The starting design was an 85-residue helical minibinder against the acetolactate synthase small subunit from Planctomycetota, or possibly one domain of it.

Target sequence: MKHTISGLVKNRPGILAQVVGVFKKCDVNIKSVAVSETDSFDASRLTIVVEGQSKEVRNVTERMRTVRDVLDIDDLSRQEFVDRELALVKVDFSPEEFSQLTQTAEVFGAKVLAMGKKTISFEIVGDEDRVDAFISALNPFGIRSLARSGLVALKRGDEV

Starting design: GVEEFIRSLLRAYKSLLESDPYSVGSLEDPKEREEELQIFLDVAAEYLRDYAGKSPEEIEEVEKMLREIMDERLEEVLEELRRRQ

Here is the predicted structure of the unmutated complex.
Amino acid sequence: MKHTISGLVKNRPGILAQVVGVFKKCDVNIKSVAVSETDSFDASRLTIVVEGQSKEVRNVTERMRTVRDVLDIDDLSRQEFVDRELALVKVDFSPEEFSQLTQTAEVFGAKVLAMGKKTISFEIVGDEDRVDAFISALNPFGIRSLARSGLVALKRGDEV
Amino acid sequence: GVEEFIRSLLRAYKSLLESDPYSVGSLEDPKEREEELQIFLDVAAEYLRDYAGKSPEEIEEVEKMLREIMDERLEEVLEELRRRQ
Repeated sequence: MKHTISGLVKNRPGILAQVVGVFKKCDVNIKSVAVSETDSFDASRLTIVVEGQSKEVRNVTERMRTVRDVLDIDDLSRQEFVDRELALVKVDFSPEEFSQLTQTAEVFGAKVLAMGKKTISFEIVGDEDRVDAFISALNPFGIRSLARSGLVALKRGDEV
Repeated sequence: GVEEFIRSLLRAYKSLLESDPYSVGSLEDPKEREEELQIFLDVAAEYLRDYAGKSPEEIEEVEKMLREIMDERLEEVLEELRRRQ
């Protein structure tokens, strides 16, 4: 079962390693991690997607709340949230396949970022399911390179 | 078919111009604009020759048409970008 965890941490050396260590100690499998500074110089937001049971996820989030430089942590999967991931996908093509490939990308709303003689590179932005579906739809054409940002998420409404 | 291929090629070119107008071959650099356009023309020529069975004369005619359309699209995008600045 997937859970999307969001947290705010202070920007201190070693904070990311400490966070990952908590997940390891609680035996929770991390699927993705995204972390970047917020509009505050001394705080970063984490978005961590995990695979685990609700009990295990509650255990990791409760443990995380005891860490000094963790300012906030929530399991967003139990509430309303918005989420996005960006992926860059370089795909092989033959001229014969070109129309089908580009029509598929259009259905997903992907943008063309670059064109080579044998490859075309796309940008897709969407929730995790849309990005996964796009990648799966392109796989038969031959994915040469794939880079994913990892999921970022925020609570809906007025909460931080 | 050829018409579908051409339509798809032109849509991909437009998407490319609109997605990264400041960094894609430096749209304001005439040499890089030509290099980007030539990649699309080369792909079209390969399709027309190897998959659609077109003669060299037919390929040249389509390439001329494509260049005219693509040049027009590029100028439209450049004009829009200048208005935003």

Binder helix 1 ran past the target's helical F98, S99, Q103 and E106 to the strand at K111 to L113. Binder helix 3 covered the target's F93, P95, E96 and M115 to K117. All structures and outcomes here were computed, not measured.

## Design 1

My guess from the modelling was that E4Q, L16V and E46K together weakened binding greatly. In the baseline, binder E4 hydrogen-bonded to target Q103, while L16 met target V112 and L113, and E46 met target P95. The variant could not be placed reliably, leaving the cause unresolved.

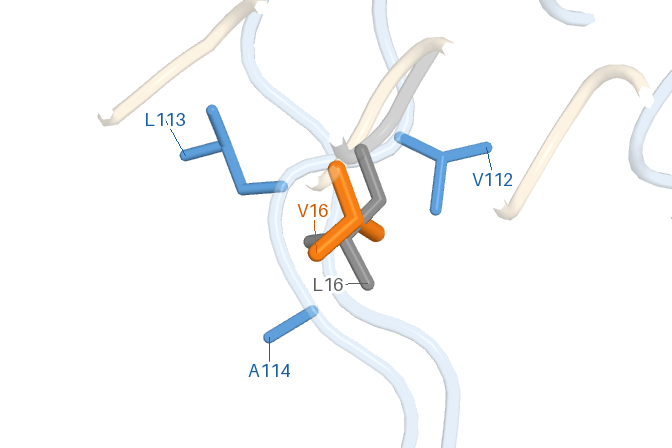
L16V near target V112, L113 and A114, with the old side chain gray, the new one orange and target residues blue. The close-ups each come from a single predicted structure, whose polar contacts are dashed; a bond that most other predictions lack is treated as absent in the text.

## Design 2

With F5V and E46W, the binder plausibly bound worse, as modelled. Binder F5 had rested on target F98, whereas valine only grazed P95 and S99. Binder W46 kept target P95 and added K118, perhaps too little to offset the lost aromatic contact.

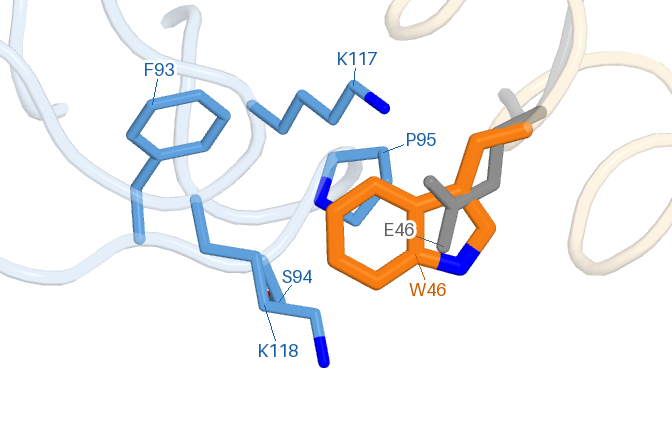
E46W beside target P95, K117 and K118.

## Design 3

When L16Y, S19Y and Y51H were applied, predicted binding fell sharply. Binder Y16 kept leucine's partners, but Y19 lost serine's contact with target K111 and its hydrogen bond to the V112 backbone. Binder H51 held target P95 but not E96. These losses may have added up.

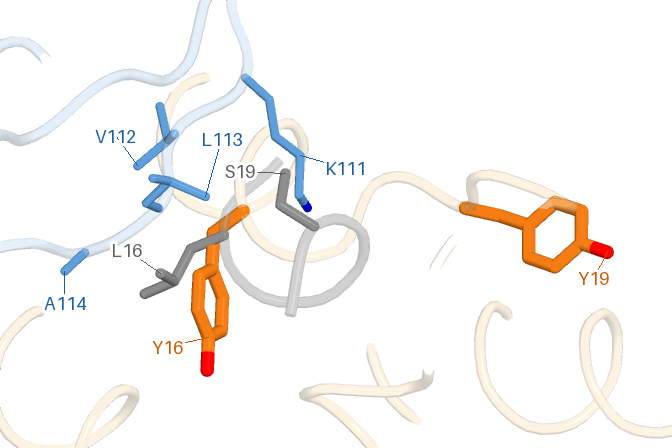
L16Y and S19Y along target K111 to A114.

## Design 4

With S15Y, computed binding came out far weaker than the baseline's. Binder S15 had hydrogen-bonded to the target's V112 backbone. Tyrosine bonded to target E106 instead, and binder L16 lost target L113. The long ring probably fitted poorly where a short polar group had met the strand.

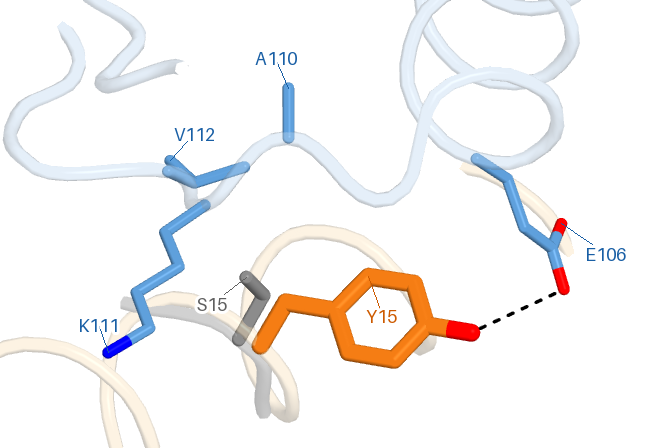
S15Y near target E106 and V112.

## Design 5

As I read the prediction, S15E with I39A was a loss for binding. Binder E15 touched target V112 without the backbone hydrogen bond, which a charged carboxylate cannot donate. Binder A39 kept target M115 and G116 but fell short of K117. Either loss could have mattered.

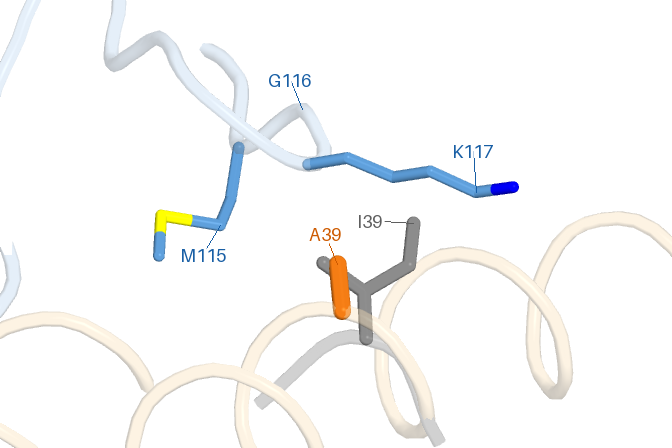
I39A beside target M115, G116 and K117.

## Design 6

My model-based guess was that A12I and S15V weakened binding. Binder I12 extended alanine's contact with target F98 to T102 and V112. However, nonpolar V15 could not hydrogen-bond to the target's V112 backbone, and binder S19 lost its bond there too. Extra packing apparently did not compensate.

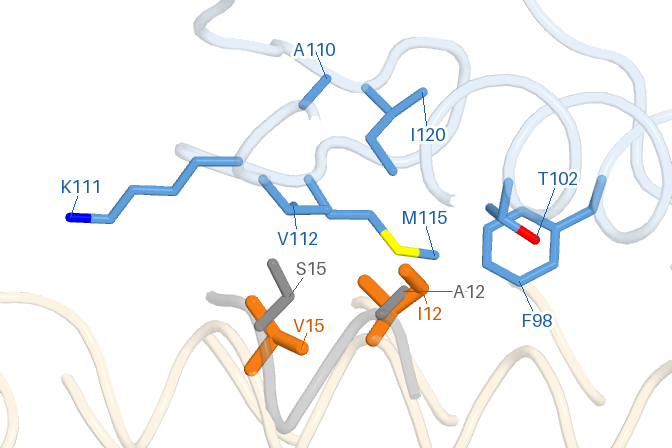
A12I and S15V near target F98, T102 and V112.

## Design 7

With V43L in place, the binder was predicted to bind better. This helix 3 side chain kept target F93 and traded M115 and K117 for P95 and F98. Leucine's extra reach probably suited that hydrophobic cluster, outweighing losses that included the salt bridge from binder D42 to target K117. This became the baseline.

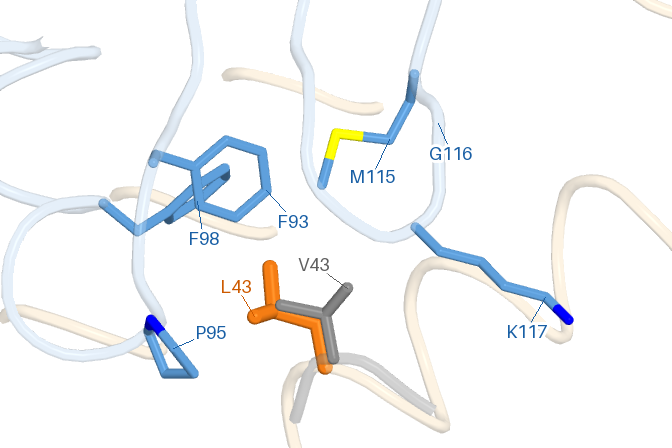
V43L among target F93, P95, F98 and M115.

## Design 8

When S15N was applied, computed binding stayed about flat. The binder's asparagine kept serine's hydrogen bond to the target's V112 backbone, added one to the A110 backbone and touched K111. The amide seemed to preserve serine's role, but the extra contacts brought no clear gain, and the baseline stayed.

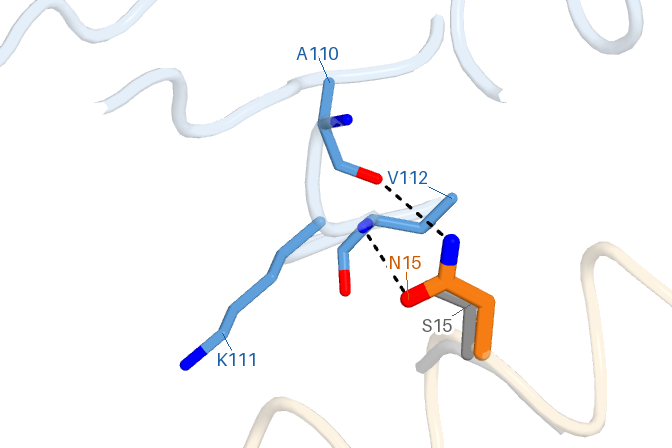
S15N beside target A110, K111 and V112.

## Design 9

With S19D and E46V, predicted binding came out far below the baseline's. Binder D19 gave up the hydrogen bond to the target's V112 backbone, touched L113 and approached the like-charged E123. Binder V46 still met target P95. Repulsion was a plausible contributor, though neither substitution was tested alone.

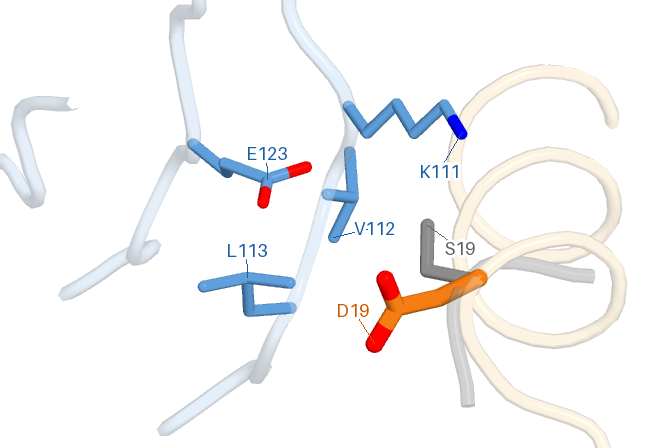
S19D near target V112, L113 and E123.

## Design 10

As I saw it, D71R was a non-event for predicted binding. Neither side chain at this helix 4 position touched the target consistently, which probably explained why reversing the charge mattered so little. It was not kept.

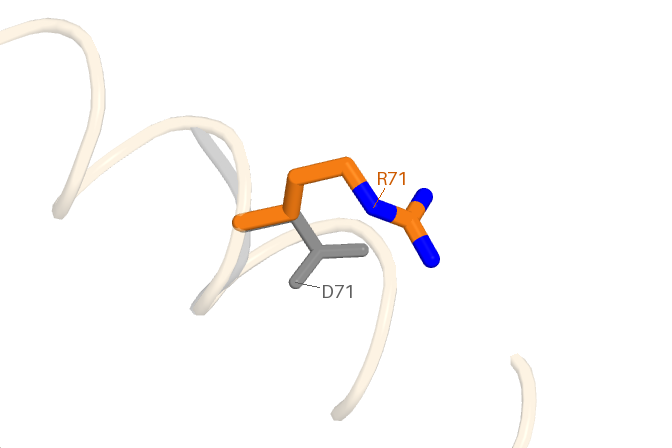
D71R, with no target residue close enough to be drawn.

## Design 11

My guess from the computation was that S15N with F40W strengthened binding. Binder N15 again bonded to the backbone of target A110 and V112. Binder W40 lay on target M115, as phenylalanine had, while binder L43 gained M115 and I39 regained G116. Since S15N alone had been neutral, the larger ring probably supplied the gain, alone or in concert with asparagine. Both entered the baseline.

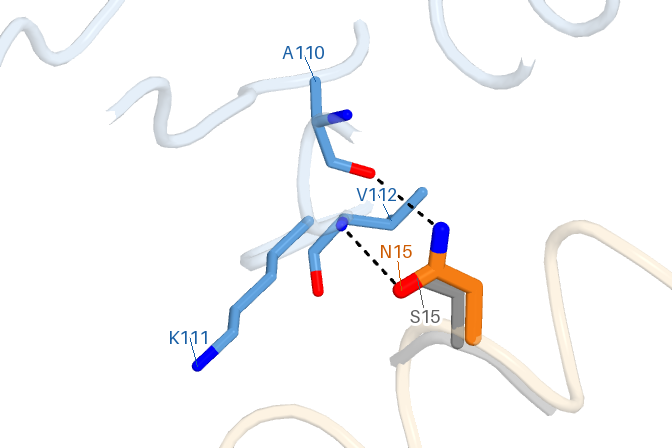
S15N against target A110, K111 and V112.

## Design 12

Carrying A12N, the binder plausibly bound worse, according to the model. Its asparagine kept target F98 and T102, added V112 and hydrogen-bonded to T102. Yet binder E4 and S8 lost their bonds to target Q103, and binder L9 left F98. A residue larger than alanine may have nudged helix 1 out of place.

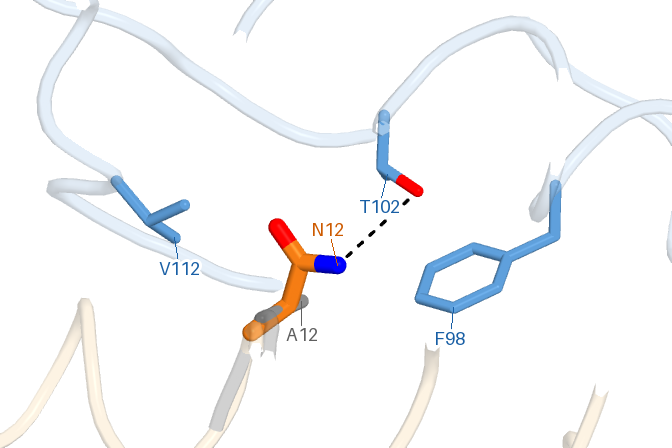
A12N among target F98, T102 and V112.

## Design 13

Applying L9F, L16I and E36G sent predicted binding down. Binder F9 only brushed target F98, where leucine had packed, and G36 lost a marginal contact with target M115. Binder I16 added target A114, but N15 lost its bond to the target's A110 backbone. Glycine may also have loosened helix 3, though no single cause stood out.

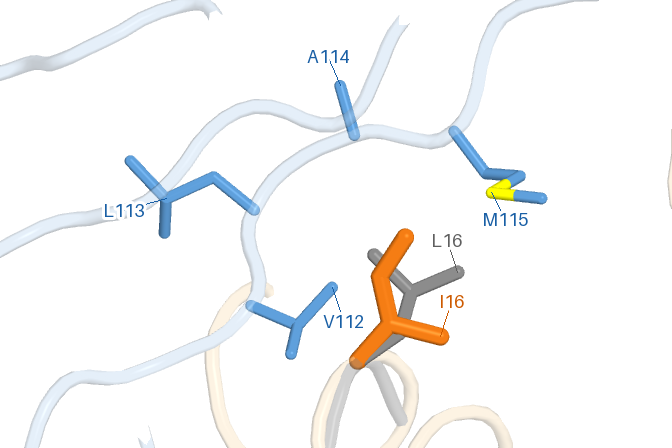
L16I alongside target V112 to M115.

## Design 14

With F5Y, L43W and Y51N, modelled binding came out much weaker than the baseline's. The replaced binder residues had covered target F93, P95, E96, F98 and M115. No trustworthy arrangement emerged, so crowding by tryptophan remained only a conjecture.

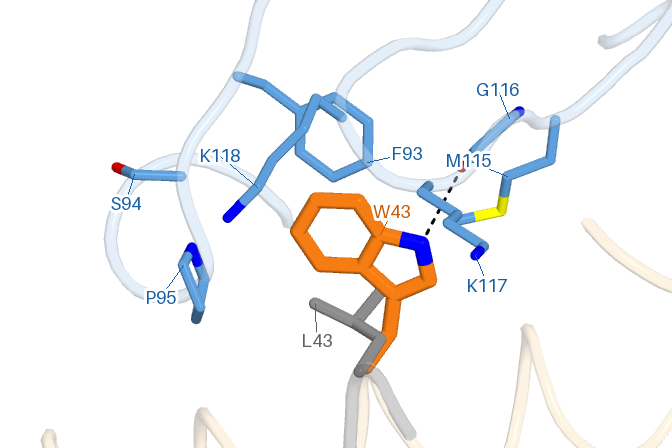
L43W near target F93, P95 and M115.

## Design 15

To my eye, L16F, Y22R and E36Q were a predicted gain for binding. Binder F16 kept target V112 and L113 and reached A114. Binder position 22 stayed off the target, and position 36 still only skimmed target M115. A broad nonpolar ring may have suited the strand, but I16 had also reached A114, so that contact alone could not explain the result. All three were carried forward, with none individually credited.

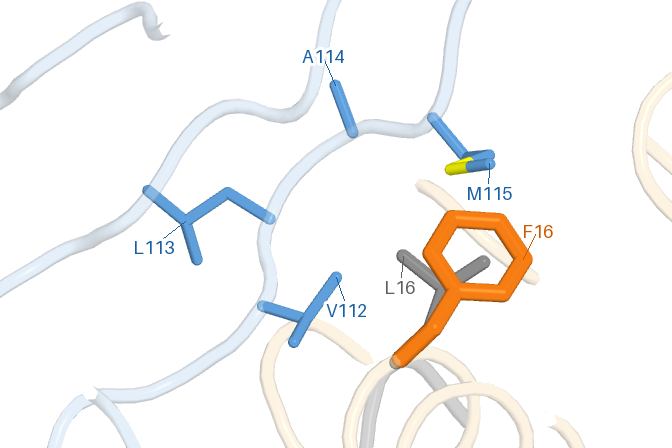
L16F over target V112, L113 and A114.

## Design 16

My guess, following the model, was that S19N and W40Y weakened binding severely. Both binder positions kept their target partners, K111 and M115 respectively. Elsewhere, binder A12 lost target F98 and T102, and binder S8 switched its hydrogen bond from target Q103 to S99. Helix 1 seemed to have shifted, but the contacts did not show why.

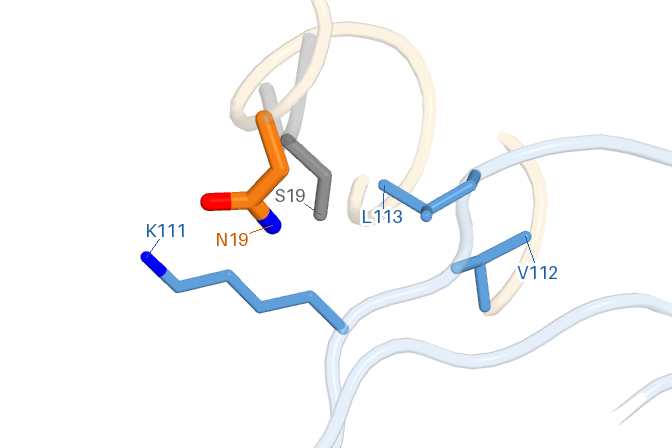
S19N beside target K111, V112 and L113.

## Design 17

With F16M, W40Y and L43F, the binder was expected to bind far worse. Binder M16 and Y40 kept their predecessors' partners, and F43 added target S94. Binder A12 and S8 changed contacts just as in design 16. The shared W40Y was therefore a suspect, though never isolated.

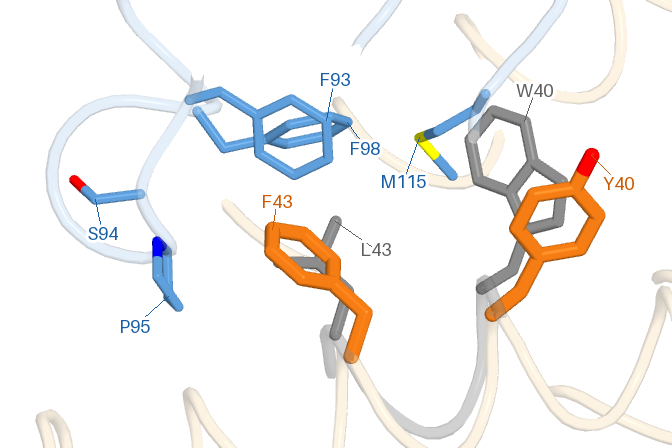
L43F and W40Y near target F93, P95, F98 and M115.

## What the predictions favored

Design 15 was the best overall, combining S15N, L16F, Y22R, E36Q, F40W and V43L. Its interface was modelled confidently, and its predicted binding far exceeded the starting design's.

Final design: GVEEFIRSLLRAYKNFLESDPRSVGSLEDPKEREEQLQIWLDLAAEYLRDYAGKSPEEIEEVEKMLREIMDERLEEVLEELRRRQ

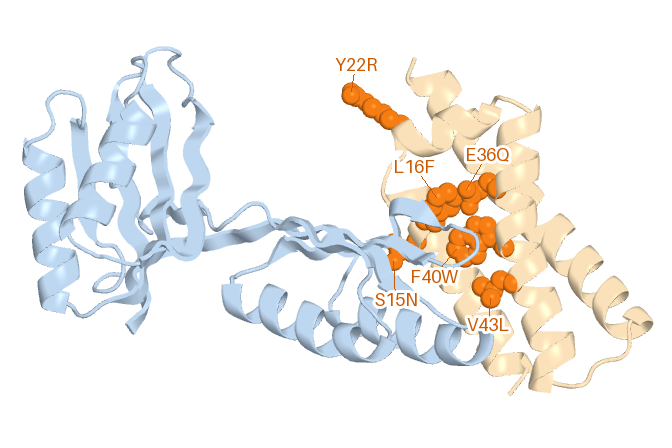
The final complex, with the target pale blue, the binder pale orange and side chains that differ from the start as orange spheres.

The predictions favored hydrophobic coverage of the target's F93, P95, F98 and M115. Leucine at binder position 43 had the cleanest support, followed by tryptophan at 40. Binder F5, L9, I39, Y47 and Y51 completed that patch, and F16 covered the target strand from V112 to A114.

On helix 1, they favored a small alanine at binder position 12, serine at 19, and a short hydrogen-bond donor at 15, serine or asparagine, facing the target's backbone. The best design also kept hydrogen bonds from binder E4 and S8 to target Q103, and a salt bridge from binder R11 to target E106.

The clearest things to avoid were tyrosine at binder position 15 and asparagine at 12. Tyrosine at 40, aromatic rings at 43 and replacements of S19, including a negative charge near target E123, also accompanied much weaker predicted binding, though only in combination with other substitutions.